# Reading a nanobody interface, mutation by mutation

The target is ejaculatory bulb-specific protein 3-like isoform X1 from Belonocnema kinseyi: MNCKLIFGFLTILATLDIFATQDVTKMLQNRTLVQRQINCALDRVPCDALGNQIKGLIMETIANSCRRCSQKHVKMSKQVIEFMQDNYPKEFREIIQHTINKLNQQG

The starting binder is a nanobody (VHH): EVQLVESGGGLVQPGGSLRLSCAASGGLGRFTVMGWFRQAPGKEREFVAAILVGFGIGAYADSVKGRFTISADNSKNTAYLQMNSLKPEDTAVYYCAKRRGINYHDWGQGTLVTVSS

A model of the two together, with the target as the first chain:
């Protein structure tokens, strides 16, 4: 059993759901916030509470096809993915590559 | 359960190229991660490359970056590994695998690649 992945998923699913009350559209327009979360997802800086939830959702999406995601998290993930592909395509590729490499090291 | 069948292995001279294929018996979903691993005689199996199928985003082991390219064709349920500038060190049995959950659970039978002058 991969304790890192399971712990990360349980932490994200068990903590306060920040996305339940957040305006994702407004958050995505804040470039400083977006850049900070990108750097957190790439393990370049420590994550805050939002960053930990985002990182856990990325892991759940790639490792588990979002099977543990709430309906709201699925909708938000689609919106965030489309935004990242349109506005941060290089960073999006880098995050995915980084996540795949992490998963392969744990396998 | 998905069945994976590799093909395209063979004997090639150093500097040559080969293209490996991995046919999957089921659809490759948008968030499917497919991987290639290899095992040389007397060595542990090692990661070569992986792709997030629906986005065409590949990740590579350092030893193959710039020489190998992973791709996928969802209409054919097939992943590919284009191997260029092959070296004798690339000699191995190459396995494709599909990630299911936190592990690669579905594996092919392997295809032998021999790089020798």
């Amino acid at each position: 059993m991969n304790c890192k992945l399971i712990f990360g998923f349980l932490t994200i699913l068990a903590t306060l759901d920040i996305f339940a009350t957040q305006d994702v559209t407004k958050m995505l327009q804040n470039r400083t916030l977006v850049q900070r979360q990108i750097n957190c997802a790439l393990d370049r800086v420590p994550c805050d509470a939002l960053g930990n939830q985002i990182k856990g959702l990325i892991m759940e999406t790639i490792a588990n096809s979002c099977r543990r995601c709430s309906q709201k998290h699925v909708k938000m993930s689609k919106q965030v993915i489309e935004f990242m592909q349109d506005n941060y395509p290089k960073e999006f590729r880098e995050i995915i590559q980084h996540t795949i490499n992490k998963l392969n090291q744990q396998g | 359960e998905v069945q994976l069948v590799e093909s395209g292995g063979g004997l090639v001279q150093p500097g040559g190229s080969l293209r490996l294929s991995c046919a999957a018996s089921g659809g490759l979903g948008r968030f499917t991660v497919m991987g290639w691993f290899r095992q040389a005689p007397g060595k542990e199996r090692e990661f070569v490359a992986a792709i997030l199928v629906g986005f065409g985003i590949g990740a590579y082991a350092d030893s193959v970056k710039g020489r190998f390219t992973i791709s996928a064709d969802n209409s054919k349920n097939t992943a590919y590994l284009q191997m260029n500038s092959l070296k004798p060190e690339d000699t191995a049995v190459y396995y494709c695998a599909k990630r299911r959950g936190i592990n690669y659970h579905d594996w092919g039978q392997g295809t032998l690649v021999t790089v020798s002058s």

The site is mostly helical, spanning target residues M59 to N64 and a series of side chains from I81 to N104, with nearby loop residues. Numbering runs sequentially along each chain, without an antibody scheme. Every mutation is in the binder, and each mutant is compared with the parent sequence, the best design up to that point. All structures and rankings here are computed predictions of binding, with nothing measured.

## CDR2 and CDR3 along the helices

The first mutant is I57D+G58H+R99Y. In CDR2, I57 lies against target F92, R93, I96 and Q97, and the G58 backbone hydrogen-bonds to Q97. In CDR3, R99 touches target L103 and hydrogen-bonds to its backbone and to N104. The mutant ranks far lower, and the model cannot place it reliably. A charge on a greasy patch and the loss of arginine's hydrogen bonds are both plausible costs, but their shares are unknown.

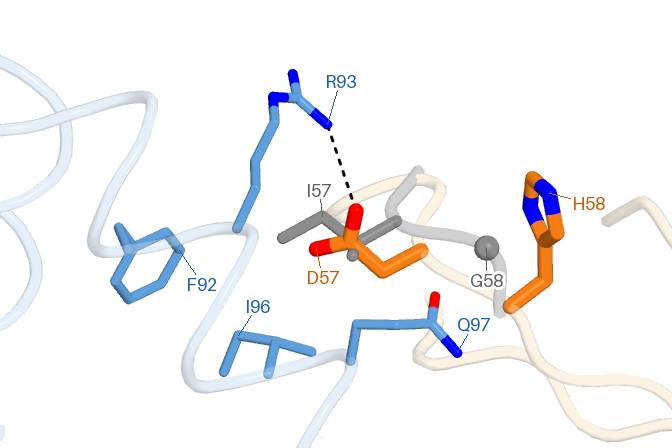
I57D and G58H near target F92, R93, I96 and Q97, with old side chains in gray, new ones in orange and target residues in blue. The close-ups each come from a single predicted structure, whose polar contacts are dashed; the text counts only contacts that most of the models share.

G58W+G101E replaces two glycines that bond through their backbones, G58 to target Q97 and G101 to target A63. It falls far below the parent sequence, with no dependable binding geometry. Where a backbone comes this close to the target, a large side chain may have nowhere to go.

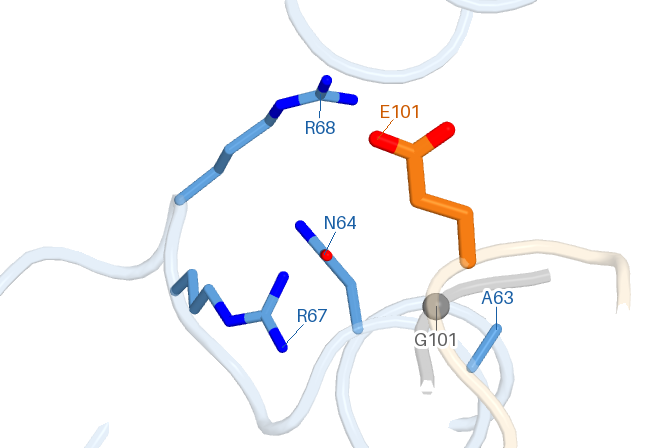
G101E beside target A63, N64, R67 and R68.

G101A adds just a methyl group to the residue that bonds with target A63. The ranking holds about level. The backbone hydrogen bond survives, so glycine seems dispensable here, though the parent sequence keeps it.

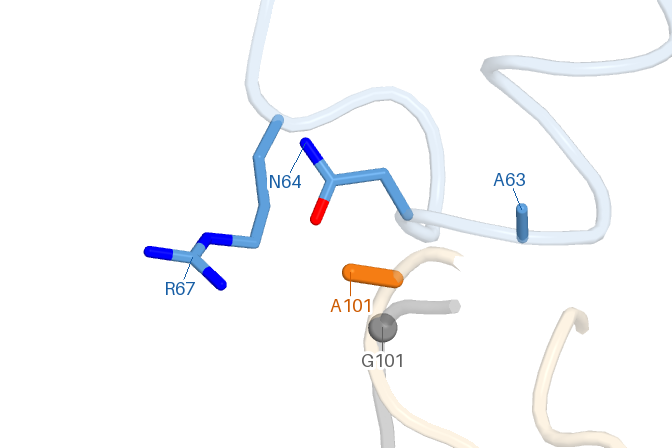
G101A beside target A63, N64 and R67.

A50S alters a CDR2 alanine that only grazes target I100 and N104. This one ranks lower, and its placement becomes uncertain. A hydroxyl may be poorly suited to a sheltered spot near an isoleucine, but such light contacts explain little.

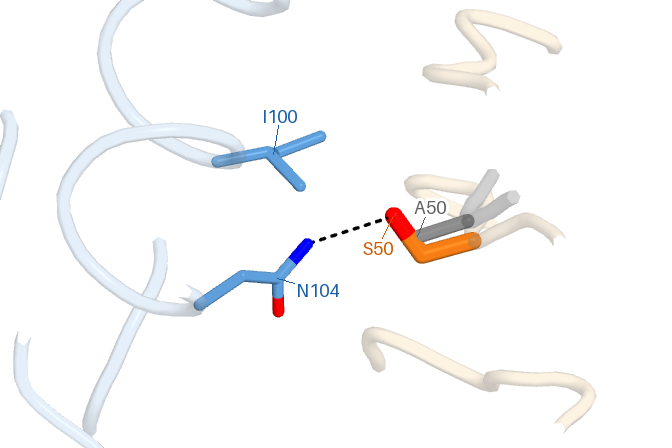
A50S near target I100 and N104.

F31L+F55L+I57T shrinks three hydrophobic side chains. F31, in CDR1, rests on target T61 and I81. F55 meets target I81, Q85 and F92, while I57 covers F92, R93, I96 and Q97. The result is a far lower rank and no trustworthy model of the complex. Together, the smaller residues probably cover too little of the target's nonpolar surface.

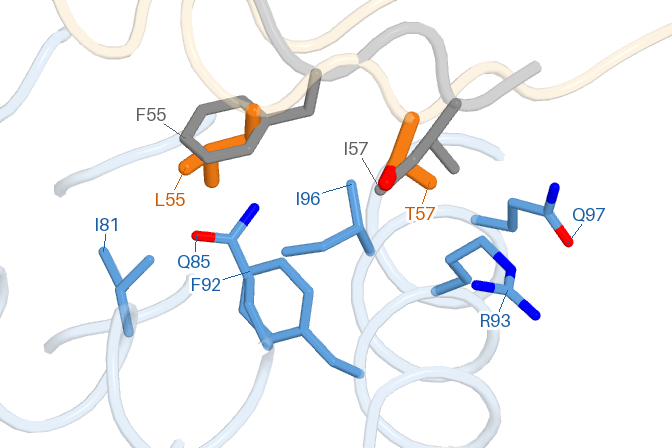
I57T and F55L with target I81, Q85, F92, R93, I96 and Q97.

## Around the target's M59 to N64 helix

I102Y changes a CDR3 residue that has no consistent contact with the target. It ranks higher and becomes the parent sequence. The tyrosine reaches target M59, A63 and L103, suggesting that its long, flat ring covers nonpolar surface the branched isoleucine cannot.

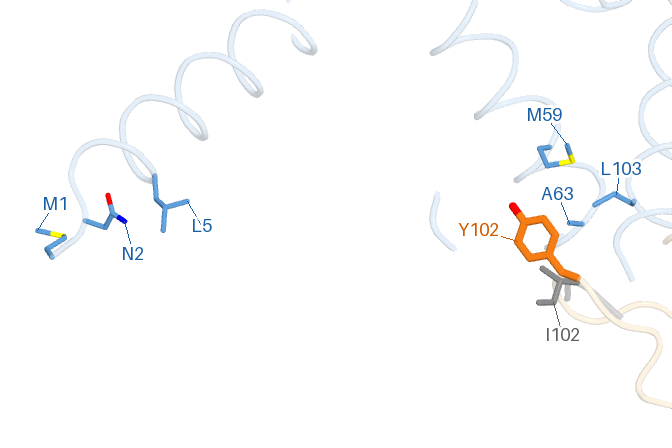
I102Y with target M1, N2, L5, M59, A63 and L103.

G54Q+H105K changes one residue in CDR2 and one in CDR3, neither in steady contact with the target. The rank barely moves, and the parent sequence stays. Neither new side chain finds a lasting partner, which fits the neutral result.

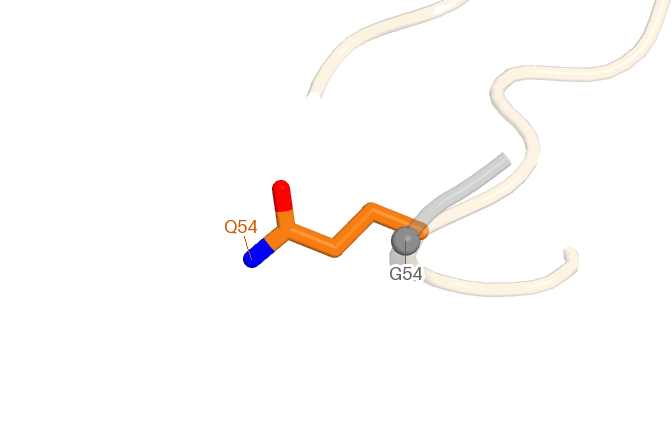
G54Q, with no target residue close enough to be drawn.

L52A+G54Q+H105K repeats that pair and also trims L52, a CDR2 residue lying against target I96. This mutant ranks higher, and all three mutations carry forward. Since the pair did little alone, L52A is the likely cause, at least in their company.

A52 only brushes target I96 and I100, but binder F55 now reaches I96, and binder Y102 gains a hydrogen bond to target E60. Meanwhile, binder F31 leaves T61 and I81, and F55 leaves Q85. Removing bulk seems to let the neighboring residues settle into a better fit.

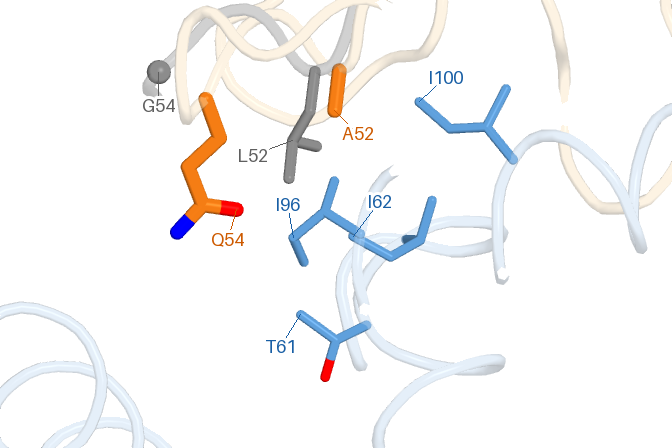
L52A and G54Q with target T61, I62, I96 and I100.

F55Q+Y102F+Y104M changes three aromatic residues. F55 sits against target I62, I81, F92 and I96. Y102 hydrogen-bonds to target E60 and touches A63, N64 and L103, while binder Y104 touches and hydrogen-bonds to target N104.

The ranking drops far, and the binder shifts on the target. Q55 and M104 hold no steady contacts. F102 still meets target I6, M59, E60, A63 and L103, but has no hydroxyl to bond with E60. A polar glutamine in F55's hydrophobic cluster is a likely liability, though it is not tested alone.

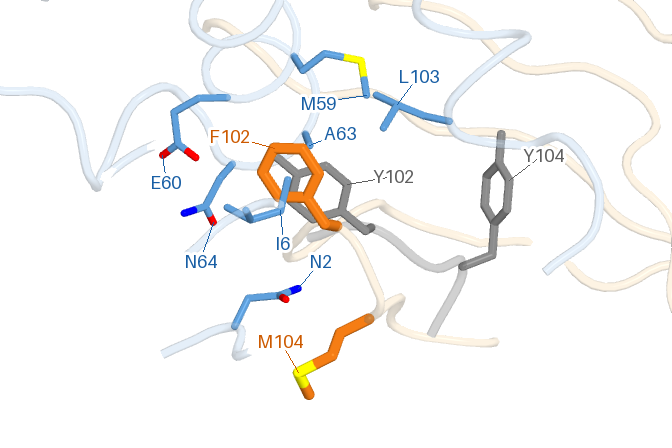
Y102F and Y104M with target N2, I6, M59, E60, A63, N64 and L103.

V33L+Y104R lengthens a CDR1 valine that just reaches target I62, and replaces the tyrosine bonded to target N104. It ranks higher, so both mutations join the parent sequence.

L33 now contacts target I62 and I100, plausibly filling space between two isoleucines. R104 has no steady partner, so the tyrosine's hydrogen bond appears expendable. Elsewhere, binder R99 gains target A63, and binder Y102 loses L103. Binder R100 forms a backbone hydrogen bond with target R67, although this brings two positive charges close. The leucine offers the simpler explanation, but neither mutation is isolated.

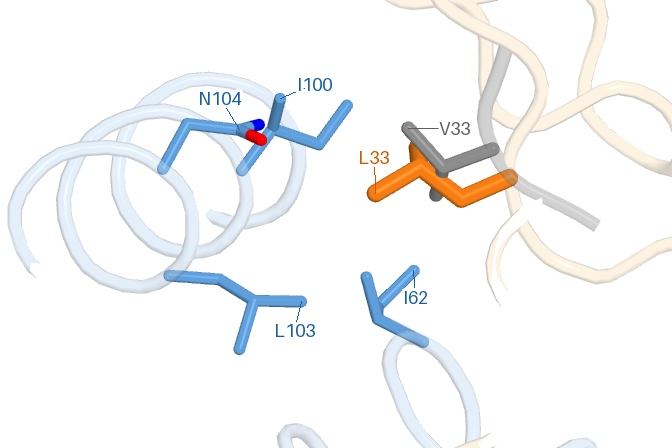
V33L with target I62, I100, L103 and N104.

## The F92 to Q97 patch and the CDR3 contacts

F55M+G58T replaces the ring lying among target I62, I81, F92 and I96, along with the glycine bonded to Q97. The pair ranks far lower. Of those four ring contacts, M55 keeps only I96. T58 preserves the backbone hydrogen bond, but binder I57 and A59 both lose Q97, while F31 regains T61. Methionine may be too slender for the cluster, and threonine may nudge the loop away from the helix.

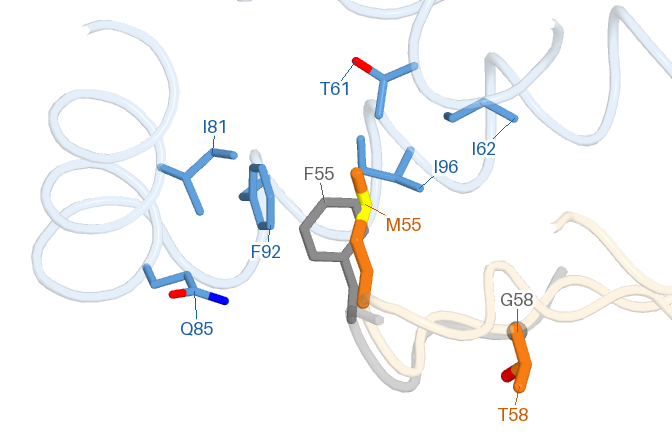
F55M and G58T with target T61, I62, I81, Q85, F92 and I96.

Y102K puts a positive charge in place of the tyrosine that contacts target M59, E60, A63 and N64 and hydrogen-bonds to E60. It ranks lower than the parent sequence. No salt bridge to E60 appears, and the lysine only skims target A63, L103 and Q106. A flexible charged chain seems a poor substitute for a broad ring with a hydroxyl at its tip.

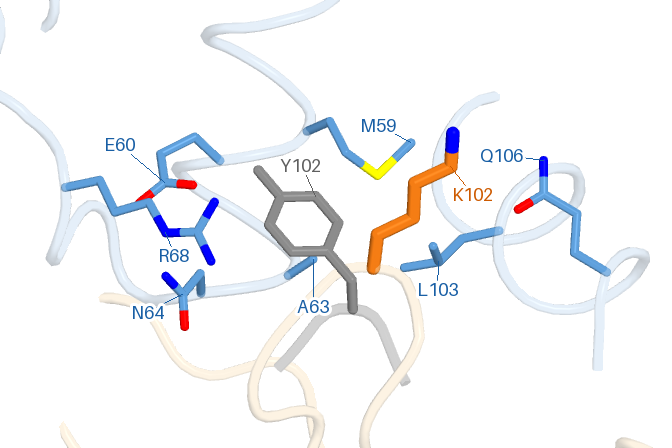
Y102K with target M59, E60, A63, N64, R68, L103 and Q106.

T32N+I57W+R99M involves all three CDRs. T32 has no steady contact, and I57 covers target F92, R93, I96 and Q97. R99 touches target A63 and L103 and hydrogen-bonds to N104 and the G107 backbone.

This combination lands far lower. N32 grazes target S65, W57 loses Q97, and M99 retains only A63. Binder F37 picks up target N104, but the hydrogen bonds from binder R100 to target R67 and from binder K105 to target G107 disappear. Methionine cannot replace arginine's hydrogen bonds, which may loosen CDR3 as a whole, and the tryptophan could add to the cost.

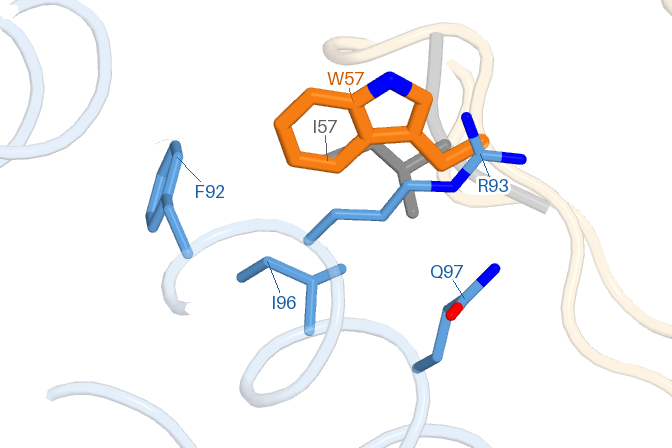
I57W with target F92, R93, I96 and Q97.

T32R+A52I+I57M again changes the uninvolved T32 and the I57 that spans target F92 to Q97. It also enlarges A52, which lightly touches target I62, I96 and I100. The mutant ranks far lower.

R32 finds no partner, and M57 keeps only F92 and I96. I52 makes fuller contact with all three target isoleucines, yet binder F55 loses I96. This mirrors L52A and suggests that bulk at 52 competes with the phenylalanine. Binder R30 also ends up near target K78, a like charge, so several causes are possible.

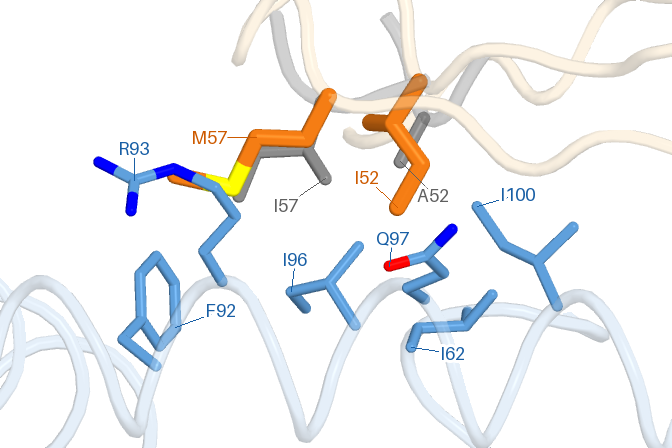
I57M and A52I with target I62, F92, R93, I96, Q97 and I100.

## CDR1 and the CDR3 arginines

R30V removes the charge from a CDR1 position with no regular target contact. The ranking is essentially unchanged, and the mutation is not kept. Valine makes no steady contact either, as expected of a position outside the interface.

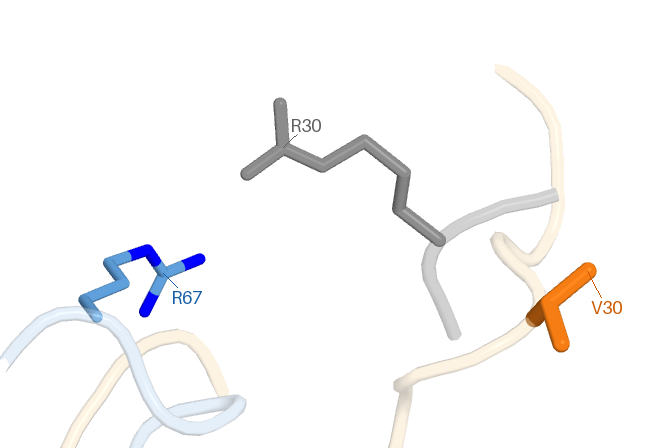
R30V near target R67.

F55L+R99I+R100P replaces the ring among target I62, I81, F92 and I96, plus two binder arginines. R99 contacts target A63, L103, N104 and G107, and R100 makes the backbone hydrogen bond to target R67.

It ranks far lower, and the nanobody docks differently. L55 merely brushes target R93 and Q97, I99 moves to T61 and S65, and P100 meets T61 and I81. Changing anchors in two loops at once probably leaves too little to hold the original arrangement.

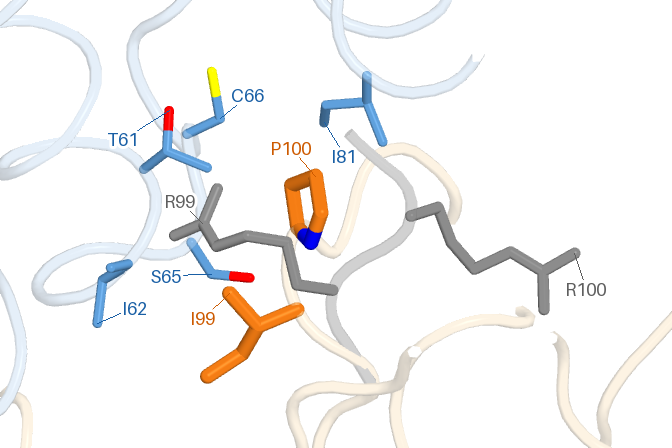
R100P and R99I with target T61, I62, S65, C66 and I81, with the old binder laid onto the new pose.

## The whole interface

The best design overall is the parent sequence established by V33L+Y104R. It carries V33L+L52A+G54Q+I102Y+Y104R+H105K, ranks far higher than the start and has a confidently predicted interface.

Its sequence is: EVQLVESGGGLVQPGGSLRLSCAASGGLGRFTLMGWFRQAPGKEREFVAAIAVQFGIGAYADSVKGRFTISADNSKNTAYLQMNSLKPEDTAVYYCAKRRGYNRKDWGQGTLVTVSS

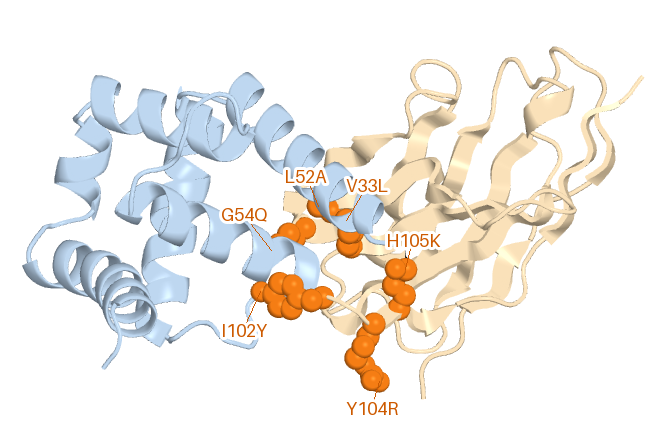
The final complex, with the target in pale blue, the binder in pale orange and side chains that differ from the start as orange spheres.

The predictions favor a binder that covers this target's hydrophobic residues with well-fitted side chains. That means phenylalanine at 55 among target I62, I81, F92 and I96, isoleucine at 57 along F92 to Q97, and leucine at 33 against I62 and I100. Every mutant that changes 55 or 57 ranks far lower, though always with other mutations present. Small residues are favored nearby: alanine at 50 and 52, and glycine at 58, whose backbone bonds to target Q97. Binder A59 and framework F47 extend the contact to target I100 and N104.

In CDR3, the predictions favor tyrosine at 102, lying along target M59 to N64 and bonding to E60, and arginine at 99, bonding to target N104 and G107. Binder positions 100 and 101 supply backbone hydrogen bonds to target R67 and A63, with glycine or alanine acceptable at 101. Binder K105 also bonds to target G107, with no separate benefit shown, while positions 30 and 54 appear tolerant.

The modelled results argue most directly against serine at 50 and lysine at 102. The combined mutants also caution against polar or slimmer replacements at 55 and 57, losing R99, and adding bulk at 52, 57, 58 or 101.